Scientist: Which surface of the target does the binder cover?

Colleague: The target is a helix-turn-helix protein from Actinomycetes. The starting binder, a 91-residue minibinder, lays helix 2 and nearby loops against an arginine-rich region early in the target's chain. Its strands reach across to a helical patch much later in that chain.

Scientist: Here is the target sequence: MPSVRRQELAAFLRTRRARLTPADLGLPAGAGRRTPGLRREEVALLSGVGLTWYTWLEQGRPINASVQILDAVARTLRLDHAERAHLYRLAEVPSLPEPAQDVPEVQEILDNLALPACVLNARYDVLAWNAPYAVLWARTLSAPLAERNILWQSFMIPPCCTPFAQDRELELRDMVSTFRAGYGRRTGDPDWTDLIGRLSLASKEFRDMWAAQDVRAPTSRVKVYRHASAGDFGLTVTGFDLADLRMTVYTPADDESRERVAWLLDHPDAPPADHTHP

And here is the starting binder: MSLRERVIEVFRDYVEEEEDEDTLLDRLQEAFDEDDGLFYIQVYYNDETGLLLVQPINAKTGALDFVEAERDEIDPEEFADELLEAAEKIR

This is the structural model for those sequences.
């Protein structure tokens, strides 16, 4: 049963969401819109939080909320100073902030690597990266925060724009298998179930792979990537565990690949694809 | 009223009264809470394709499934039975 304070927080958020229109936040007002105010999905997207997490907040369920998350929600809902103070008062009793597991030295480690490197969580969110990685994966990093996820990008990027030079289907099946194993360690986590739901909605291919429940043998550690300006290059993918995170480091697989990567790092504005989509 | 009858009524209202997905979700969740409270329900909708996806999640185990249909093609009785069957698979 939700507490009185959590029920009050939920009601407050619902009324503040209902008073806004998509136009107030620069969103398109689609024809046939049935929601009188903002949708929960729109608040979640603009706040950088999961839809399931936000839904549970509006249902008065016990959840953890950080000051940073509450600030983002407050900005999205255009709360004034008094309303923000009220939000903080209601939220501080229903949830105790738990610090995310934090490795503050991670960025310093990344910045001291000459090889492309990033840090992922088990859901495939890209959490941190170095300059060489940013050059090689500029397209992924330019995505909105909610879509800066390797699994999401791999399914949503059109096949003609994907950086995979080898069998795309095999790579996706391997990622889904790894992702499923990760969910097995976090069953019921709303950030995971939200990503599964969003992927399932957006991609029949993901739905089919998820339903198949494949268990796959490991693929080669050498992946071949395509860059329109630099050509094809092979990268050996090496992972290092950092508590609940994984640092991934990419090593050119041969001398030709090393030369192409070095060229690309000297030409960071080189186009990664030879066409665009509207 | 049985869970099945309540879920049918929720989907009927969603289709016939053109309710939004946040309302659909809340009414589905209420129906499942009033039954045995074992399931969380999440709903996803694609504005461009009209595809609706309903995701039951076992609150104790985290097992999940989903059912989908184009909103304009939903038969409330059939879709309710699909959802209930998916929930039973993950009970």
């Amino acid at each position: 049963m939700p507490s009185v304070r959590r029920q009050e927080l939920a009601a407050f958020l619902r009324t503040r969401r209902a008073r806004l229109t998509p136009a107030d936040l620069g969103l398109p007002a689609g024809a046939g819109r049935r929601t009188p105010g903002l949708r929960r999905e729109e608040v979640a997207l603009l706040s950088g939080v999961g839809l399931t997490w936000y839904t549970w907040l509006e249902q008065g369920r016990p959840i953890n909320a950080s000051v940073q998350i509450l600030d983002a929600v407050a900005r999205t809902l255009r709360l004034d100073h008094a309303e923000r103070a009220h939000l903080y008062r209601l939220a501080e009793v229903p949830s105790l902030p738990e610090p995310a597991q934090d490795v503050p030295e991670v960025q310093e480690i990344l910045d001291n690597l000459a090889l492309p490197a990033c840090v992922l969580n088990a859901r495939y969110d890209v959490l941190a990266w170095n300059a060489p990685y940013a050059v090689l994966w500029a397209r992924t990093l330019s995505a909105p925060l909610a879509e800066r996820n390797i699994l999401w990008q791999s399914f949503m990027i059109p096949p003609c724009c994907t950086p995979f030079a080898q069998d795309r289907e095999l790579e996706l099946r391997d990622m889904v298998s790894t992702f499923r194993a990760g969910y097995g360690r976090r069953t019921g986590d709303p950030d995971w179930t939200d990503l599964i739901g969003r992927l399932s909605l957006a991609s029949k291919e993901f739905r089919d792979m998820w339903a198949a429940q494949d268990v796959r043998a490991p693929t080669s550690r050498v992946k071949v990537y395509r860059h329109a300006s630099a050509g094809d290059f092979g990268l050996t993918v090496t992972g290092f565990d950092l508590a609940d995170l994984r640092m991934t480091v990419y090593t050119p697989a041969d001398d030709e690949s090393r030369e192409r990567v070095a060229w690309l790092l000297d030409h960071p504005d080189a186009p990664p694809a030879d066409h665009t989509h509207p | 009223m049985s869970l099945r009858e309540r879920v049918i009524e929720v989907f009927r209202d969603y289709v016939e009264e053109e309710e939004d997905e946040d309302t659909l979700l809340d009414r589905l969740q209420e129906a499942f809470d009033e039954d045995d409270g074992l399931f969380y329900i999440q709903v996803y909708y694609n504005d461009e394709t009209g595809l609706l996806l309903v995701q039951p999640i076992n609150a104790k185990t985290g097992a999940l499934d989903f059912v989908e249909a184009e909103r304009d093609e939903i038969d409330p009785e059939e879709f309710a039975d699909e959802l209930l069957e998916a929930a039973e698979k993950i009970r």

Where do the structures and outcomes come from?

Colleague: All are computed, not measured, with each effect judged by comparing predicted interfaces. Each step is set against the parent, meaning the best design so far.

Scientist: Take G62E/E68D. The backbone of binder loop residue G62 hydrogen-bonds to target Y183, and E68, on strand 3, grazes target R207. What happens?

Colleague: The pair is predicted to be tolerated, and the parent stays. E62 keeps the backbone bond, rests against target T187 and G188, and hydrogen-bonds to the G188 backbone. D68 has no steady contact, and binder Q55 and T61 lose their hydrogen bonds to the target. Gains and losses may cancel.

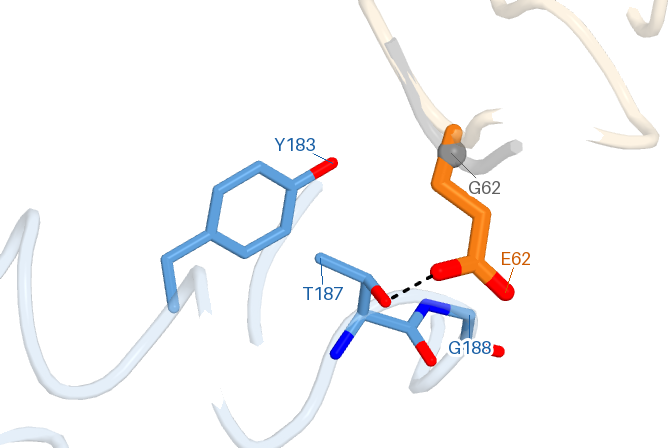
G62E beside target Y183, T187 and G188, with the old side chain in gray, the new one in orange and target residues in blue. Only one of the repeated predictions is pictured each time, with dashes for its possible hydrogen bonds; the text goes by what most predictions agree on, which may be fewer bonds.

Scientist: What about E18D? This binder loop glutamate lies against target R34.

Colleague: Computed binding is essentially unchanged, so it is not kept. The shorter aspartate stays against R34 and forms a salt bridge with it. An exposed ion pair may be worth little, since water competes for both charges.

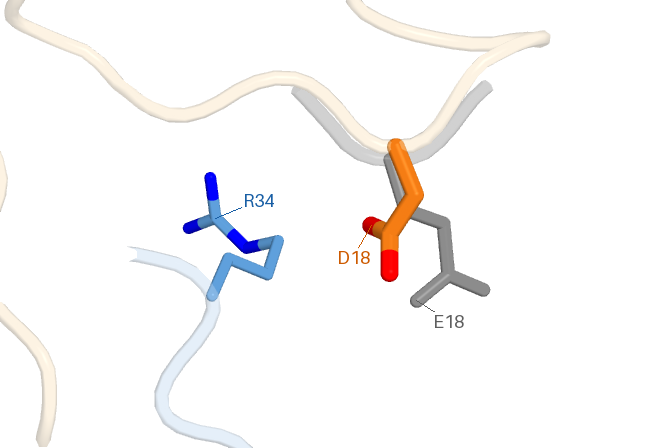
E18D next to target R34.

Scientist: And D20S/R71Y? Both are in binder loops. D20 touches target R34 and hydrogen-bonds to target T35, while R71 sits against R34 despite their like charges.

Colleague: This is predicted to be severely damaging, and the model cannot place the binder reliably. Losing the aspartate near an arginine could outweigh any relief of repulsion, or tyrosine may fit poorly. The two effects cannot be separated.

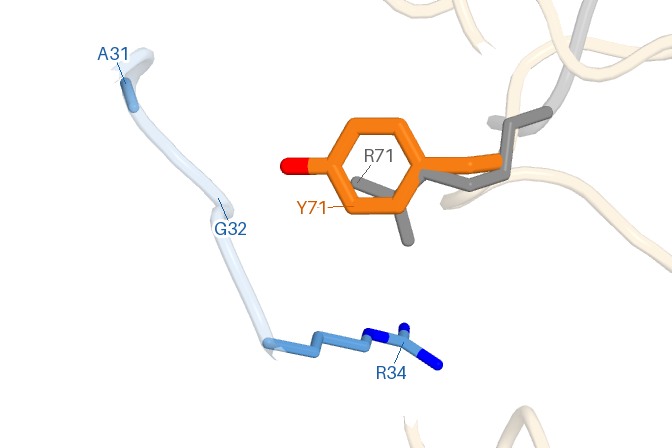
R71Y with target A31, G32 and R34.

Scientist: How about E18G/E19K? In that binder loop, E18 leans on target R34 and the E19 backbone hydrogen-bonds to it.

Colleague: Predicted binding holds level, and the parent remains. G18 hardly reaches R34, but K19 preserves the backbone bond, which needs no particular side chain. With E18D, this suggests that neither glutamate contributes much.

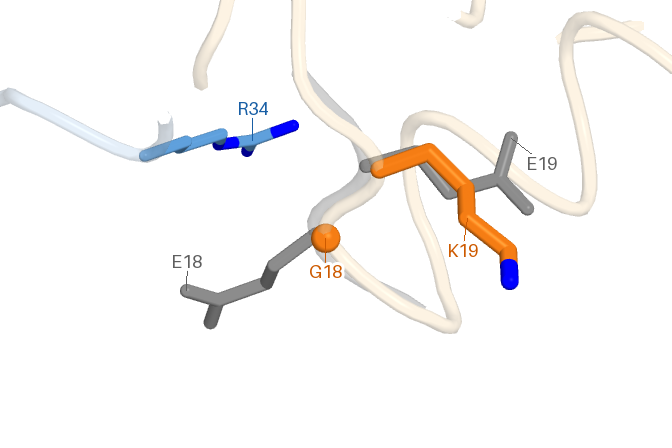
E18G/E19K near target R34.

Scientist: Consider Y14E/L53F. Binder Y14, in helix 1, only brushes target R34. Binder L53, on strand 2, sits against target S200 and L201.

Colleague: The variant is expected to be a far weaker binder, with no dependable pose. Phenylalanine may be too bulky against the target helix, or replacing the tyrosine with a charge may unsettle the binder's fold. Either mutation could be responsible.

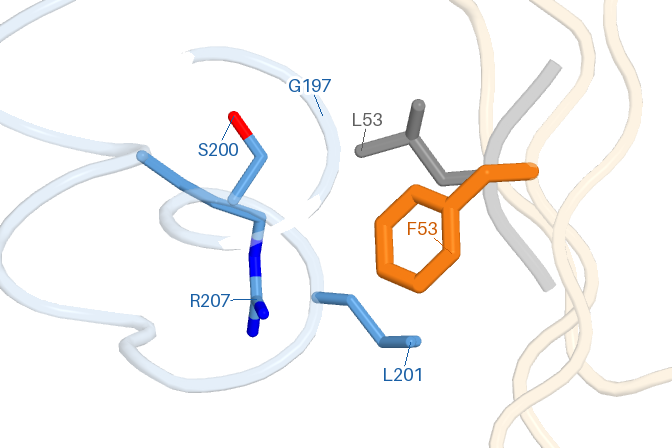
L53F among target G197, S200, L201 and R207.

Scientist: What does D26Q do? D26, on binder helix 2, makes a salt bridge with target R40 and a hydrogen bond to target Q59.

Colleague: Computed binding goes down, and the placement becomes uncertain. Glutamine can hydrogen-bond but is longer and uncharged, so this arrangement probably relies on the short acid paired with R40.

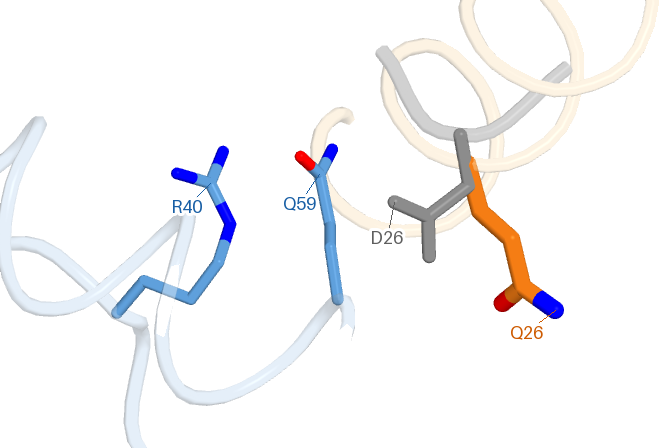
D26Q with target R40 and Q59.

Scientist: And L64I? This binder loop leucine nestles against target Y183, T193 and I196.

Colleague: It is predicted to be tolerated, without displacing the parent. Isoleucine keeps I196 and touches target W210 in place of Y183 and T193. This largely hydrophobic patch seems to accept either shape.

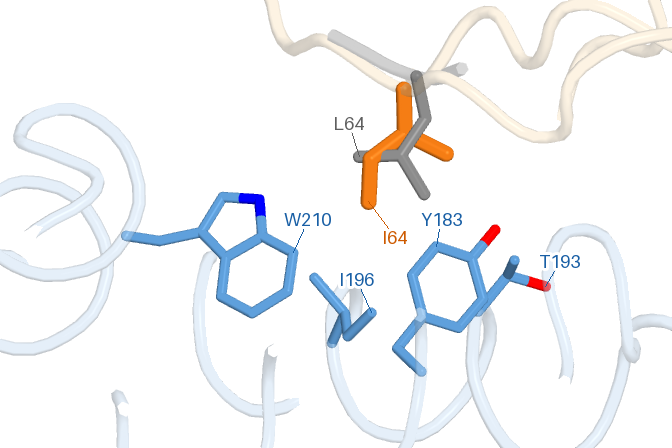
L64I among target Y183, T193, I196 and W210.

Scientist: What about Y40L, on binder strand 1, where the tyrosine lies against target W56 and R61?

Colleague: There is no real change in predicted binding, so tyrosine stays. Leucine reaches the same residues, which suggests that a nonpolar side chain serves without the ring or its hydroxyl.

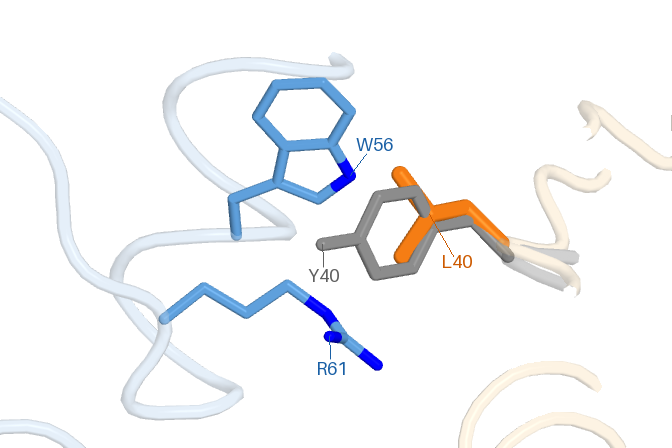
Y40L against target W56 and R61.

Scientist: Take D33T/Y45V. D33, on binder helix 2, forms a salt bridge with target R61. Y45, on strand 1, lightly touches target R34, E41 and L201.

Colleague: Together they are predicted to be damaging, and no trustworthy pose emerges. Threonine gives up the charge and suits a helix poorly, while valine removes a large ring that may support the fold. This step cannot tell those explanations apart.

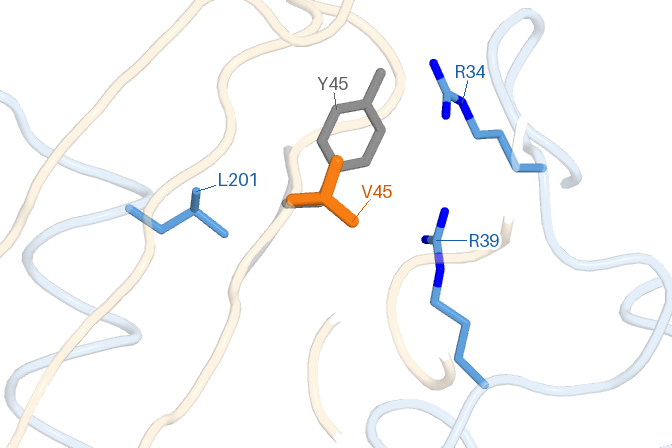
Y45V with target R34, R39 and L201.

Scientist: How does Q42R fare? Q42, on binder strand 1, hydrogen-bonds to target T52 and T55.

Colleague: A weaker binder is expected, and its position on the target is unclear. Arginine is longer, positively charged and unable to accept hydrogen bonds with its side chain, so it may be a poor substitute beside these threonines.

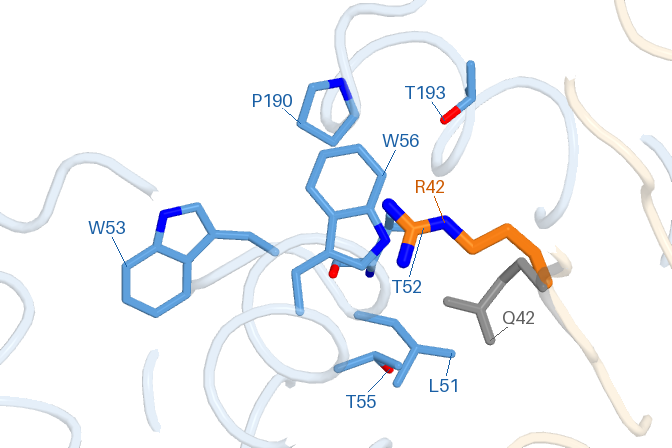
Q42R laid onto the earlier design's pose, near target T52, T55, W56 and T193.

Scientist: And Q42T/E68R? That replaces the same hydrogen-bonding glutamine, along with the binder glutamate that skims target R207.

Colleague: Computed binding falls, again without a reliable pose. Threonine may be too short to stand in for glutamine, and R68 would bring a positive charge near R207. A need for glutamine's reach and amide would fit both substitutions at 42, though this pair does not isolate it.

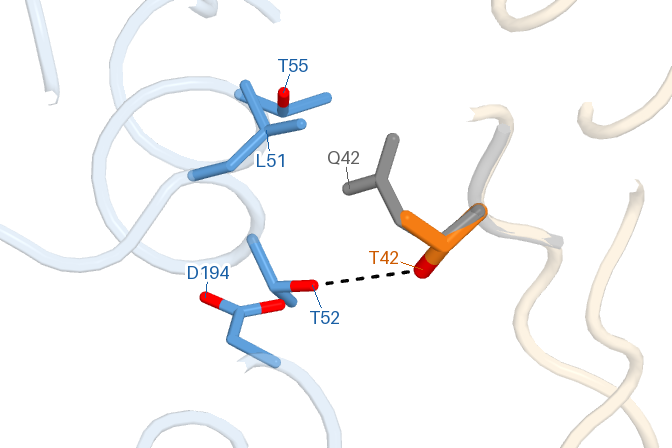
Q42T near target L51, T52, T55 and D194.

Scientist: What about Q55M? Binder Q55, on strand 2, hydrogen-bonds to the backbone of target T193.

Colleague: It is predicted to be advantageous and becomes the parent. Methionine trades that bond for packing against target T193 and G197. Glycine leaves an open spot on the helix surface, and a flexible nonpolar side chain can probably cover it without the cost of stripping water from an amide.

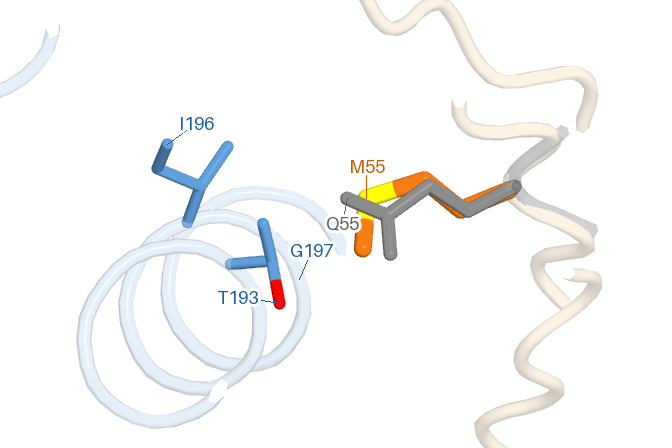
Q55M against target T193, I196 and G197.

Scientist: What does E68D do alone? In this parent, binder E68 lies along target R207 and forms a salt bridge with it.

Colleague: Computed binding drops, so glutamate is retained. Aspartate scarcely contacts R207, apparently having the charge but not the reach. The same mutation was tolerated alongside G62E, but in that parent E68 had no salt bridge to lose.

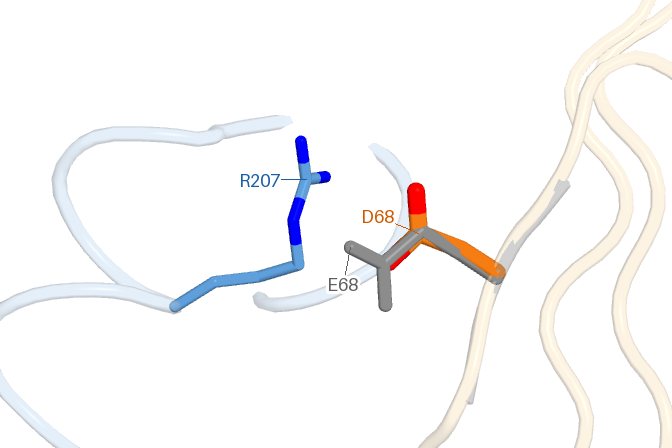
E68D beside target R207.

Scientist: Consider E21F/Y40V. Binder E21, on helix 2, now only grazes target R34, and Y40 rests on target W56 and R61.

Colleague: This is expected to be a stronger binder, and both mutations are carried forward. F21 just brushes target T35, while V40 keeps W56 and leaves R61. Those contacts do not explain the gain. Valine's preference for strands might help, but neither mutation can be credited alone.

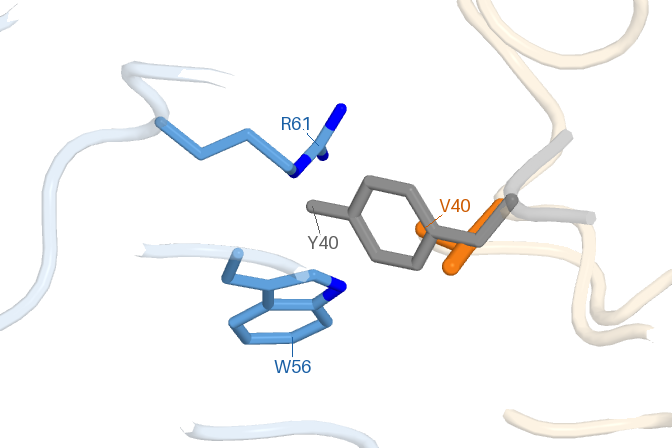
Y40V with target W56 and R61.

Scientist: And L53V, at the binder leucine touching target S200 and L201?

Colleague: The predictions find it tolerated but no better, so leucine stays. Valine keeps both contacts. The site seems content with a small or medium aliphatic side chain, which fits the suspicion that phenylalanine crowds it, without proving it.

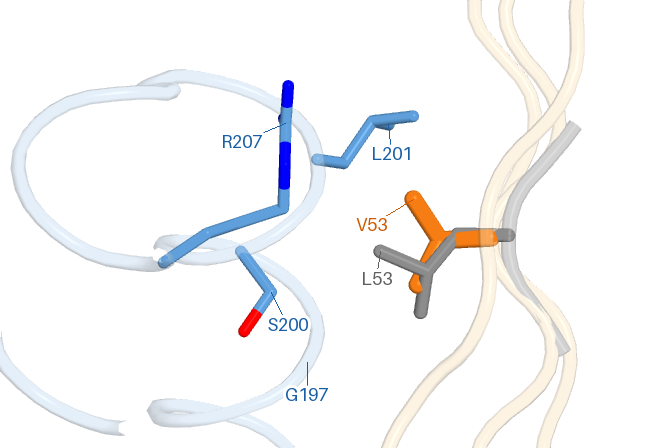
L53V among target G197, S200, L201 and R207.

Scientist: What about D22V? D22, on binder helix 2, has a salt bridge to target R17, lies against target R40 and hydrogen-bonds to its backbone.

Colleague: Computed binding goes up, and this becomes the parent. V22 has no steady target contact. The pose shifts, and binder Y14, E18 and E19 all let go of target R34. Lost contacts hardly explain an improvement, but perhaps releasing the arginine-rich region lets the binder sit better on the helical patch.

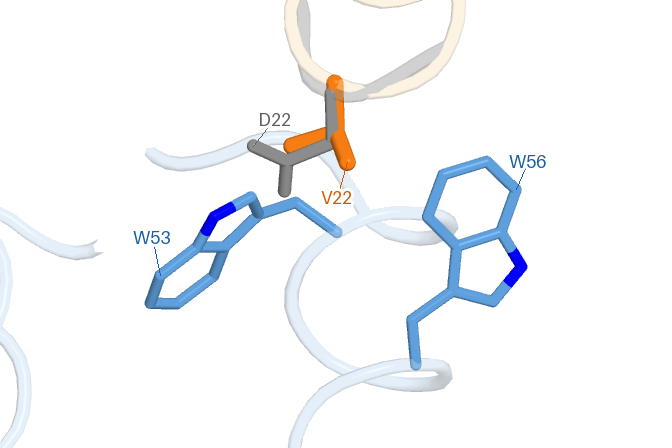
D22V with the old binder laid onto the new pose, showing target W53 and W56.

Scientist: And D20Q? In the current parent, this binder loop aspartate has no lasting contact with the target.

Colleague: Predicted binding stays about the same, and the parent stands. The pose shifts again, yet glutamine finds no steady partner either, so the position appears to matter little in this background.

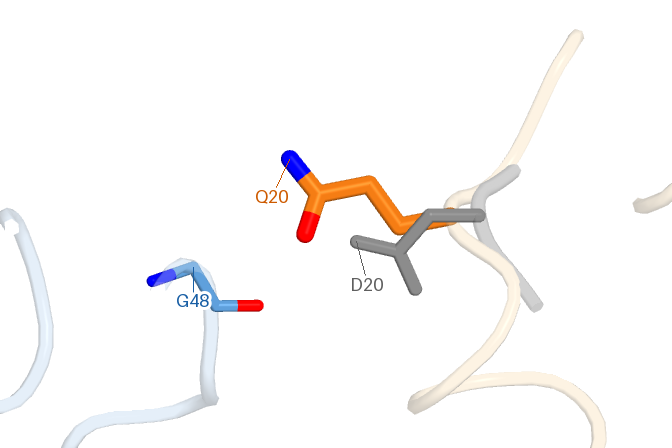
D20Q with the old binder laid onto the new pose, showing target G48.

Scientist: Which design comes out best overall?

Colleague: The one carrying E21F/D22V/Y40V/Q55M. It is expected to be a far stronger binder than the start, and its interface is predicted with confidence. Its sequence is: MSLRERVIEVFRDYVEEEEDFVTLLDRLQEAFDEDDGLFVIQVYYNDETGLLLVMPINAKTGALDFVEAERDEIDPEEFADELLEAAEKIR

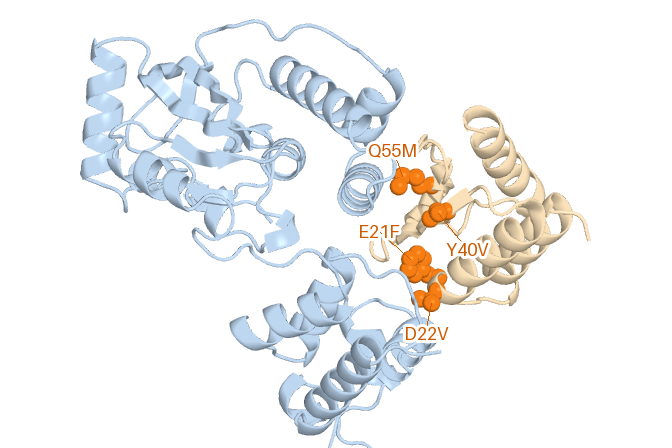
The whole final complex, with the target in pale blue, the binder in pale orange and side chains that differ from the start as orange spheres.

Scientist: So what does this target want from a binder?

Colleague: The predictions favor strands and a loop covering the helical patch from target Y183 to W210. Nonpolar side chains carry much of it. Binder M55 covers target T193 and G197, with I57 also on T193. Binder L51 and L53 meet target L201, binder L64 meets target Y183, I196 and W210, and binder F66 meets target S200, R207 and W210. Methionine is preferred to glutamine at 55, while valine also serves at 53 and isoleucine at 64.

Polar groups need suitable reach. Binder E68 pairs with target R207, and binder Q42 now hydrogen-bonds to target T193. Binder Y44 bonds to target D194 while lying across G197, R198 and L201, and the backbones of binder T61 and G62 bond to target T187 and Y183. Several of these positions were never varied, so their roles rest on the modelled structure alone.

The predictions argue against shortening binder E68 or putting arginine at 42. Threonine at 42, arginine at 68 and phenylalanine at 53 are also suspect, though each was tried only in a pair. Salt bridges to the target's arginine-rich region depend on the pose: binder D26 seemed to matter at the start, yet the best design's predicted interface does without that region.